Engineer: The target is a DUF192 domain-containing protein from Guyparkeria, possibly just one domain of it: MWLGGERFQVELATTPTSRQRGLMHRPPLADNQGMLFIYPDEAPRSFWMKNVSFAIDILYLDADWRLVQRHESVPPCRRDPCPGYPSDAAARYVLELSAGTASRLSLERGTQIDPPVPVDAPKKKAPD

The starting binder is a nanobody, numbered sequentially along its chain: EVQLVESGGGLVQPGGSLRLSCAASGYIDPKYTLGWYRQAPGKGREFVAAISYKGSTEYADSVKGRFTISRDNSKNTVYLQMNSLRAEDTAVYYCAAGYENPGHDIYWGQGTQVTVSS

Structure prediction before any mutation:
């Protein structure tokens, strides 16, 4: 997917099992990598950092792909339980990026995000 | 399907106390973490407290020392004892349940209003 004019390779978490696993026990994300959580509904969300060993940016998106809340450089958590990082509004998508990426790309509340496309999409650099 | 029902909200004076309860109707995985969030008018939902199935707790800094979360696993119920209440604690309080894993779906209650006013 394209963010701030840069190409990102995002892993999709589309099932309850893959969303539950998320980034647990994974190596740190590269600067051009992320995870996109896709829900069947738009609802209030809250994310935990349990068993994630590196800081990330958490971006909550509504059904129109508009950024409604962000949490920057959320620290790892090794406690039980961990604090939650909620959305302000209902979200259908959650995008996790390496820490500091949202500020670097000026991804702020209200930013319209272009939906993901296949890595080798044939037409143009910034899909609509 | 799990439904969460909050109770115990109401109007209380500053410095007062209130105890919230949240009961699950239906099966809830006993290993779920239970918690409380709150949302003041015109503000985003914020984390308040969580308790693991083993009884370990976590609190937001703004409530530490004033609020106590507890759970009764035999009743699938979580409690929030709120002491030394302040005007800034005024919010709708939401019960939440789920695994602690990143990206895990959380079950939400419908909320109970707490108003701290003289």
């Amino acid at each position: 997917m394209w963010l701030g004019g840069e190409r990102f390779q995002v892993e999709l978490a589309t099932t309850p099992t893959s969303r539950q696993r998320g980034l647990m026990h994974r190596p740190p994300l590269a600067d051009n990598q992320g995870m996109l959580f896709i829900y069947p509904d738009e609802a209030p969300r809250s994310f935990w950092m349990k068993n994630v060993s590196f800081a990330i940016d958490i971006l909550y998106l509504d059904a129109d792909w508009r950024l409604v809340q962000r949490h920057e450089s959320v620290p790892p958590c090794r406690r039980d339980p961990c604090p939650g990082y909620p959305s302000d509004a209902a979200a259908r998508y959650v995008l996790e990026l390496s820490a500091g990426t949202a500020s670097r790309l000026s991804l702020e509340r209200g930013t319209q995000i272009d939906p993901p496309v296949p890595v080798d999409a044939p037409k143009k650099k910034a899909p609509d | 399907e799990v439904q969460l029902v909050e109770s115990g909200g109401g109007l209380v004076q500053p410095g007062g106390s209130l105890r919230l309860s949240c009961a699950a109707s239906g099966y809830i995985d006993p290993k779920y973490t239970l918690g409380w969030y709150r949302q003041a008018p015109g503000k985003g939902r914020e984390f308040v407290a969580a308790i693991s199935y083993k009884g370990s707790t976590e609190y937001a800094d703004s409530v530490k020392g004033r609020f106590t979360i507890s759970r009764d696993n035999s009743k699938n119920t979580v409690y929030l004892q709120m002491n030394s209440l302040r005007a800034e604690d005024t919010a709708v309080y939401y019960c939440a349940a789920g695994y602690e894993n990143p990206g895990h779906d959380i079950y939400w209650g419908q909320g109970t209003q707490v108003t701290v006013s003289s």

What is the site like?

Analyst: It is mostly loops, notably target residues 43–48 and 79–86. The binder's framework rests on P44, P83 and P86, CDR2 meets R79 and P81, and CDR3 reaches Y39, W48 and K50. All structures and binding effects here are computed, not measured. Each mutant is compared with the template, the best design so far.

Engineer: What do E100I and I106H do in CDR3?

Analyst: The mutant is a poorer predicted binder. Binder E100 packs on target W48 and forms a salt bridge with K50, which isoleucine cannot keep; I106 only grazes the target. The mutant has no reliable pose, so its contacts are unknown.

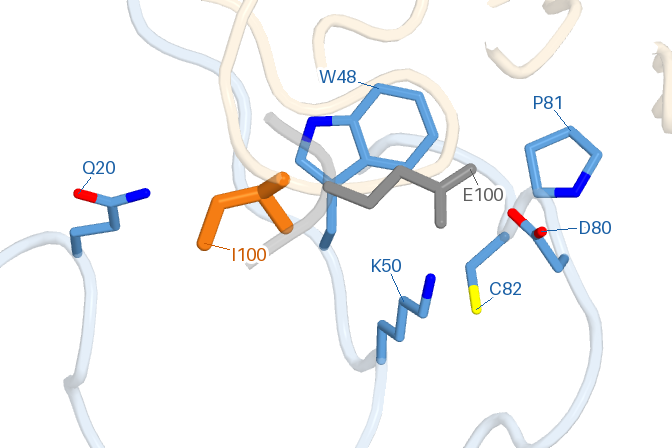
E100I overlaid on the template's pose near W48 and K50, with the old side chain gray, the new orange and target residues blue. The close-ups each come from a single predicted structure, whose polar contacts are dashed; a bond that most other predictions lack is treated as absent in the text.

Engineer: And E58Y in CDR2, with D105L?

Analyst: Predicted affinity is lower. Both mutations remove salt bridges, from binder E58 to target R79 and from D105 to R19. No dependable pose shows what replaces them.

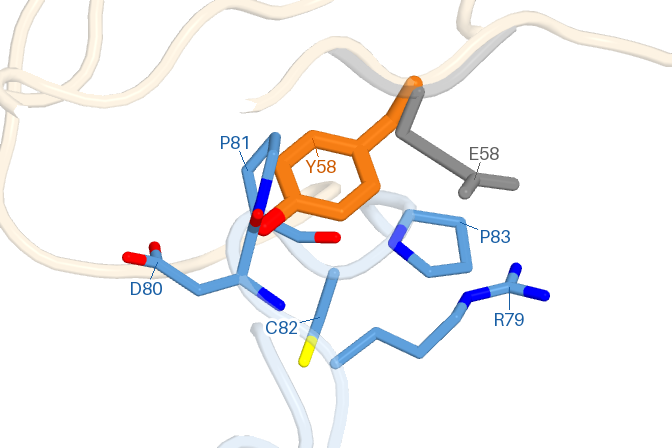
E58Y overlaid on the template's pose near target R79 and P83.

Engineer: What about two glycines, E58G and N101G?

Analyst: The calculation disfavors them. Glycine lacks a side chain to replace E58 against target R79 and P83, or N101 against Q20 and M24. The pose is uncertain, and neither mutation can be singled out.

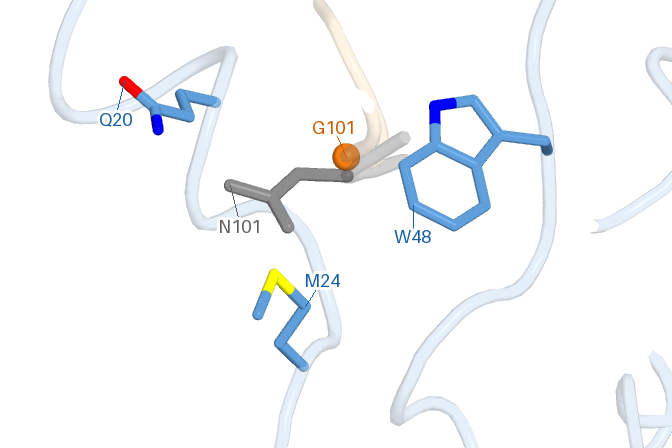
N101G near target Q20 and M24.

Engineer: How do A50D and T57I fare in CDR2?

Analyst: This mutant is predicted to bind more weakly. Binder A50 sits against target P81, which T57 just brushes. A charge beside that nonpolar ring may be costly, though there is no settled pose to check.

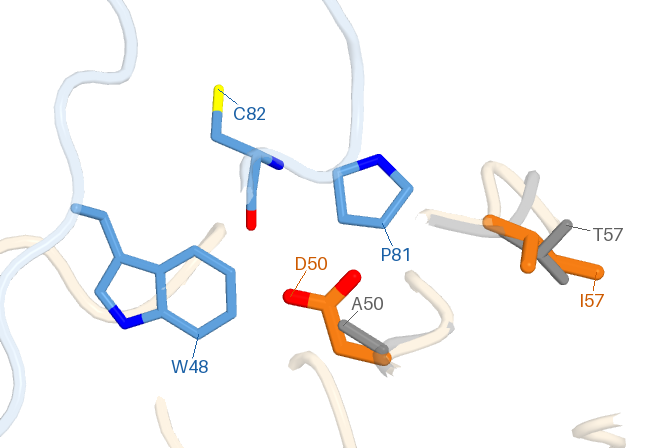
A50D and T57I overlaid on the template's pose near target P81.

Engineer: Take N101L with I106L.

Analyst: It is inferior by the score. Binder N101 loses the polar amide it holds near target Q20, and residue 106 changes shape near S46 and W48. With the pose unresolved, the cause is unclear.

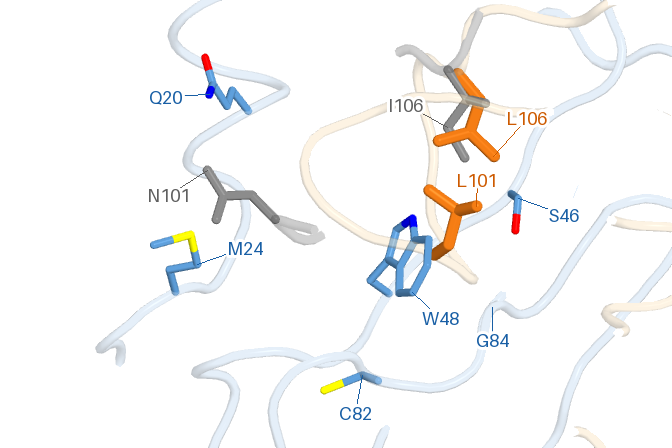
N101L and I106L overlaid on the template's pose near target Q20, M24 and S46.

Engineer: What happens with S52K and N101Y?

Analyst: Predicted affinity drops. Binder S52 lies at the edge of target D80 and P81, and N101 against Q20 and M24. Both replacements are larger, so crowding is possible, but no trustworthy pose emerges.

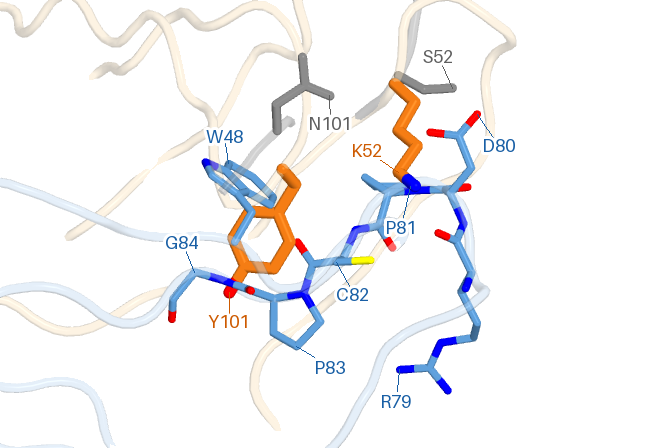
N101Y and S52K overlaid on the template's pose, with target W48, D80 and P81.

Engineer: And G103R with I106P?

Analyst: The pair is disfavored by the calculation. The backbone of binder G103 hydrogen-bonds to target Y39, a close approach that arginine might obstruct. Proline also restricts the loop and removes a backbone NH. The mutant cannot be placed confidently.

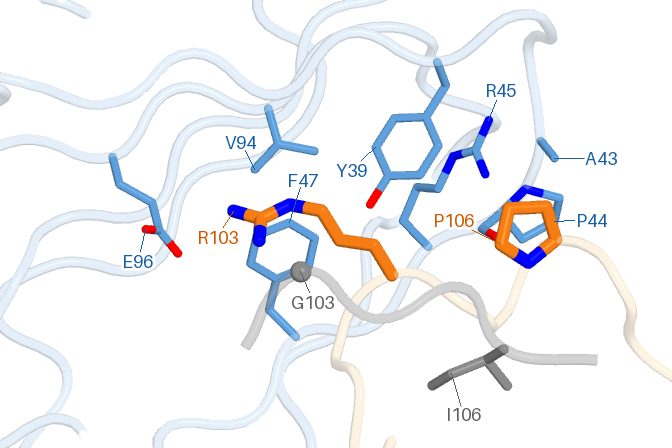
G103R and I106P overlaid on the template's pose near target Y39 and P44.

Engineer: What of Y99L and G103L?

Analyst: They give a poorer predicted binder, again without a firm pose. Binder Y99 hardly meets target Q20 and W48. Both substitutions at 103 add bulk, so glycine may suit the approach to Y39, although neither comes alone.

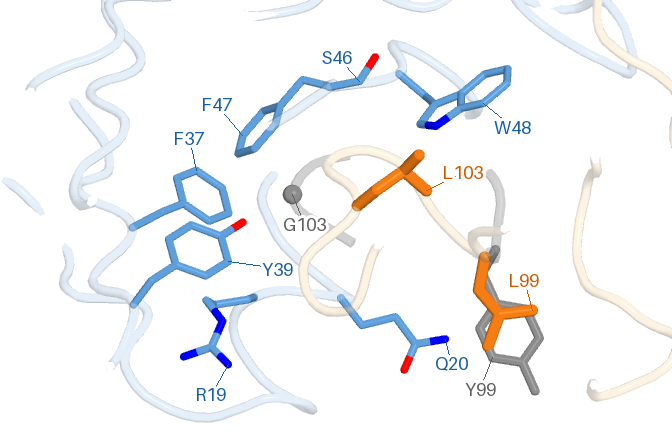
G103L and Y99L overlaid on the template's pose near target Q20, Y39 and W48.

Engineer: How about T33L in CDR1, with I106V?

Analyst: Binding is predicted to be weaker. Binder T33 rests on target W48; leucine enlarges it, while valine trims the lightly engaged I106. The pose is too uncertain to explain the loss.

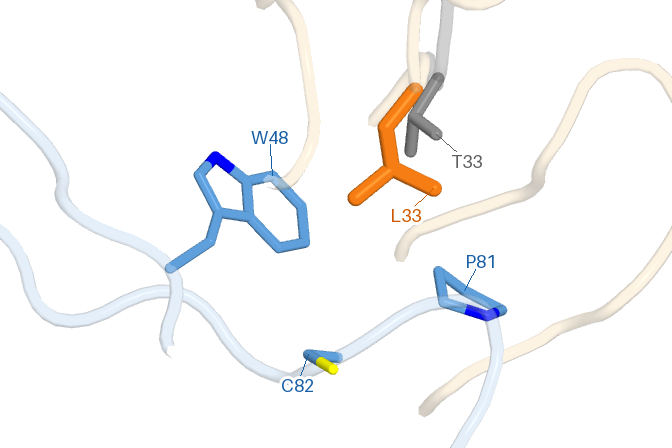
T33L overlaid on the template's pose near target W48 and P81.

Engineer: What do E58D and D105T do?

Analyst: This mutant is inferior by the score. Aspartate keeps the charge at binder position 58 but shortens its reach toward target R79, and threonine removes the charge paired with R19. Without a credible pose, either could be responsible.

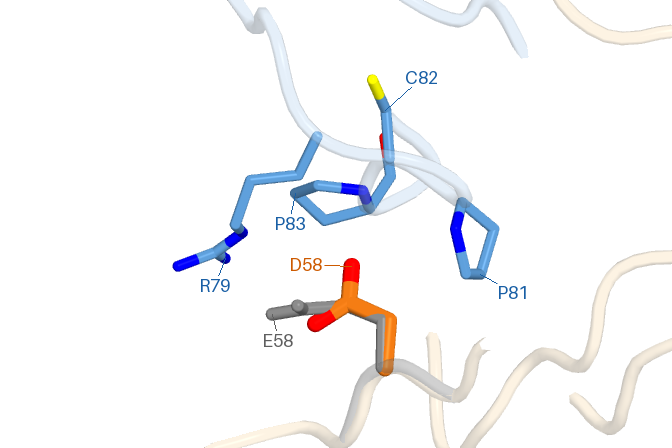
E58D overlaid on the template's pose near target R79 and P83.

Engineer: And I51L with E58N?

Analyst: Predicted affinity is higher, and this becomes the template. Binder residue 51 skims target P81 before and after. N58 gives up the salt bridge but hydrogen-bonds to the backbone of R79 and P81 and packs on both. Its amide can donate hydrogen bonds, unlike a carboxylate, which may suit this loop. Binder Y37 also trades its bond to target S46 for one to the G84 backbone, so the credit may be shared.

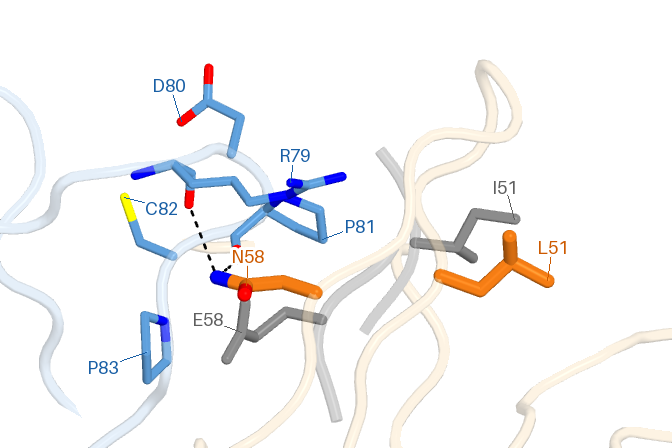
E58N and I51L near target R79 and P81.

Engineer: From there, what about S52Y and H104I?

Analyst: The mutant is a far poorer predicted binder, with no reliable pose. Binder S52 now packs on target P81, where tyrosine may not fit. H104 only grazes Q20, so its contacts explain little.

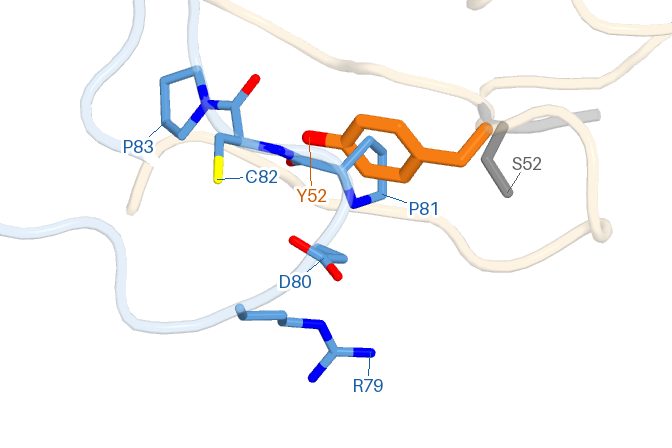
S52Y overlaid on the template's pose near target D80 and P81.

Engineer: How do G98Q and P102L fare in CDR3?

Analyst: The calculation favors them, and both carry forward. Binder Q98 hydrogen-bonds to the backbone of target S46, where glycine has no steady contact. L102 loses the proline's packing on target F47 and W48, but H104 gains a hydrogen bond to Y39 and a backbone pairing with S46. Removing proline may let the loop resettle, though the two effects are not separated.

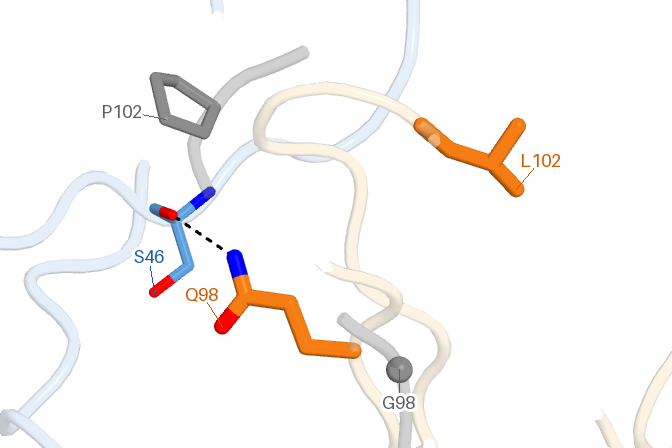
P102L and G98Q with target S46, the old binder overlaid on the new pose.

Engineer: Next, N101G with D105R?

Analyst: This mutant is predicted to bind more tightly and becomes the template. Binder residue 101 barely reaches target Q20 either way. D105, by now paired with target R45, gives way to an arginine that packs on A43. Binder Q98 gains packing on W48, and the G103 backbone bonds to target R45. Those gains may outweigh the lost salt bridge. N101G also appears in an earlier, disfavored mutant, so context seems to matter.

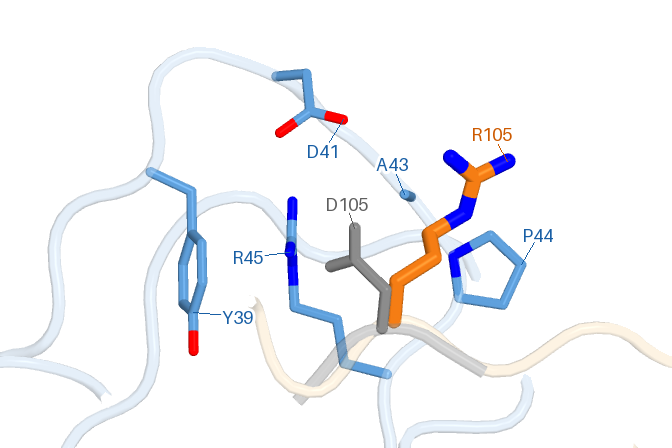
D105R near target D41, A43 and R45.

Engineer: What about T33R and H104G?

Analyst: Predicted affinity is lower. Binder R33 gains packing on target W48 and a hydrogen bond to the C82 backbone. G104 keeps the backbone pairing with S46 but loses the histidine's bond to Y39 and its packing on target F47 and W48. The Q98–W48 contact and E100–K50 salt bridge also go, and the gains apparently fail to compensate.

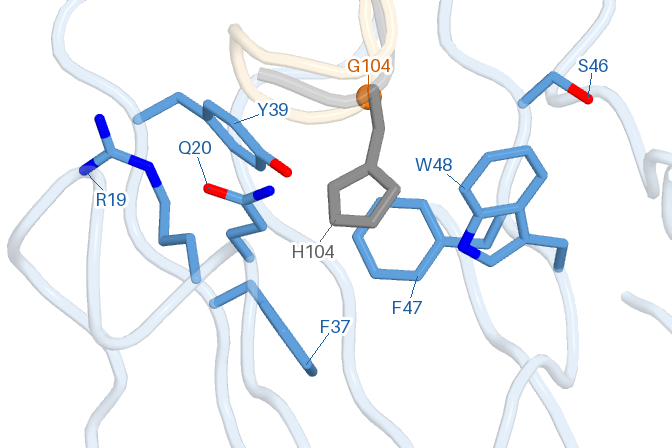
H104G near target Y39, S46, F47 and W48.

Engineer: And H104G with R105P?

Analyst: It is strongly disfavored by the calculation. This time binder G104 loses even the S46 pairing, and P105 leaves target A43. L102 moves onto target F47 and W48, but Q98 and E100 lose W48, and the K50 salt bridge breaks. Proline may distort a loop already missing its histidine anchor.

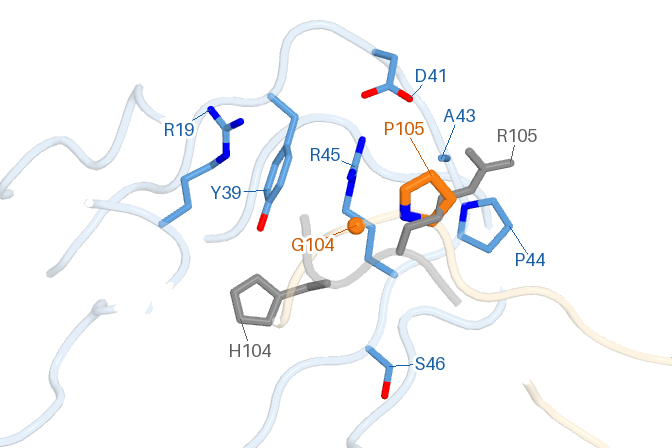
H104G and R105P near target Y39, A43 and S46.

Engineer: What do L102I and I106L do?

Analyst: Binding is predicted to be much weaker. Binder residue 102 goes from no steady contact to brushing target Q20. I106 now pairs backbones with target P44 and packs on P44, R45 and S46; leucine keeps only the S46 packing. Binder W108 loses P44 too, and Q98 loses W48. Isoleucine's branching near the backbone may help hold this stretch in place.

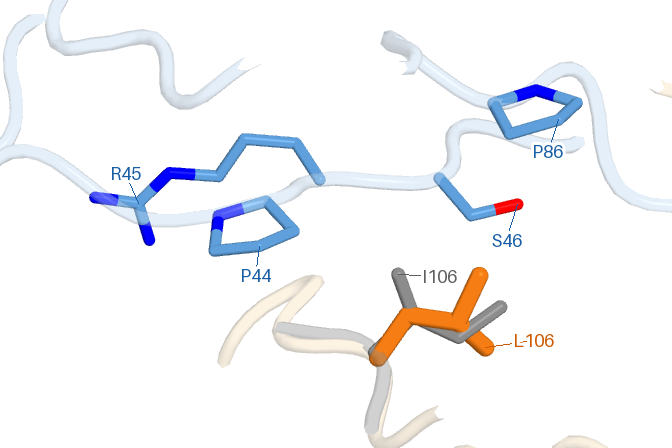
I106L near target P44, R45 and S46.

Engineer: Which design is best overall?

Analyst: The one carrying I51L, E58N, G98Q, N101G, P102L and D105R. It is a far better predicted binder than the start, with a moderately confident interface: EVQLVESGGGLVQPGGSLRLSCAASGYIDPKYTLGWYRQAPGKGREFVAALSYKGSTNYADSVKGRFTISRDNSKNTVYLQMNSLRAEDTAVYYCAAQYEGLGHRIYWGQGTQVTVSS

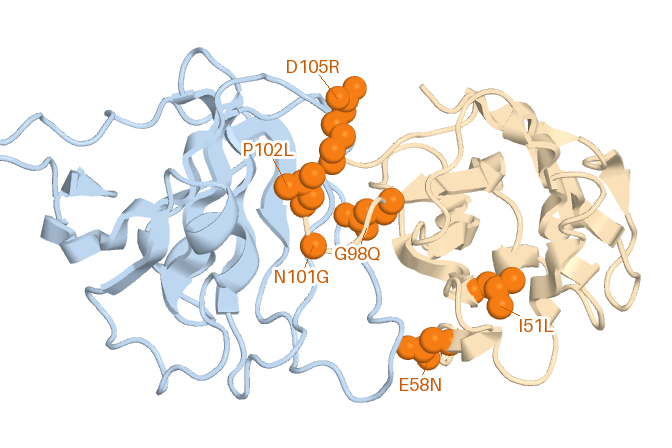
The final complex, with the target pale blue, the binder pale orange and side chains that differ from the start as orange spheres.

Engineer: So what does this target want from a binder?

Analyst: The predictions favor hydrogen bonds to its exposed loop backbone, supported by snug packing. That means amides at binder 58, for target R79 and P81, and at 98, for S46. They favor histidine at 104 against Y39, F47 and W48, glutamate at 100 for K50, and isoleucine at 106 along P44 to S46. Small residues suit 103 beside Y39 and 50 and 52 beside P81, while the framework aromatics Y37, F47 and W108 cover the target's prolines.

The starting salt bridges at binder 58 and 105 appear dispensable. The predictions argue against bulk at 52 or 103, charge at 50, proline at 105 or 106, and replacing E100, H104 or I106. Every mutation comes paired, so each preference is an inference.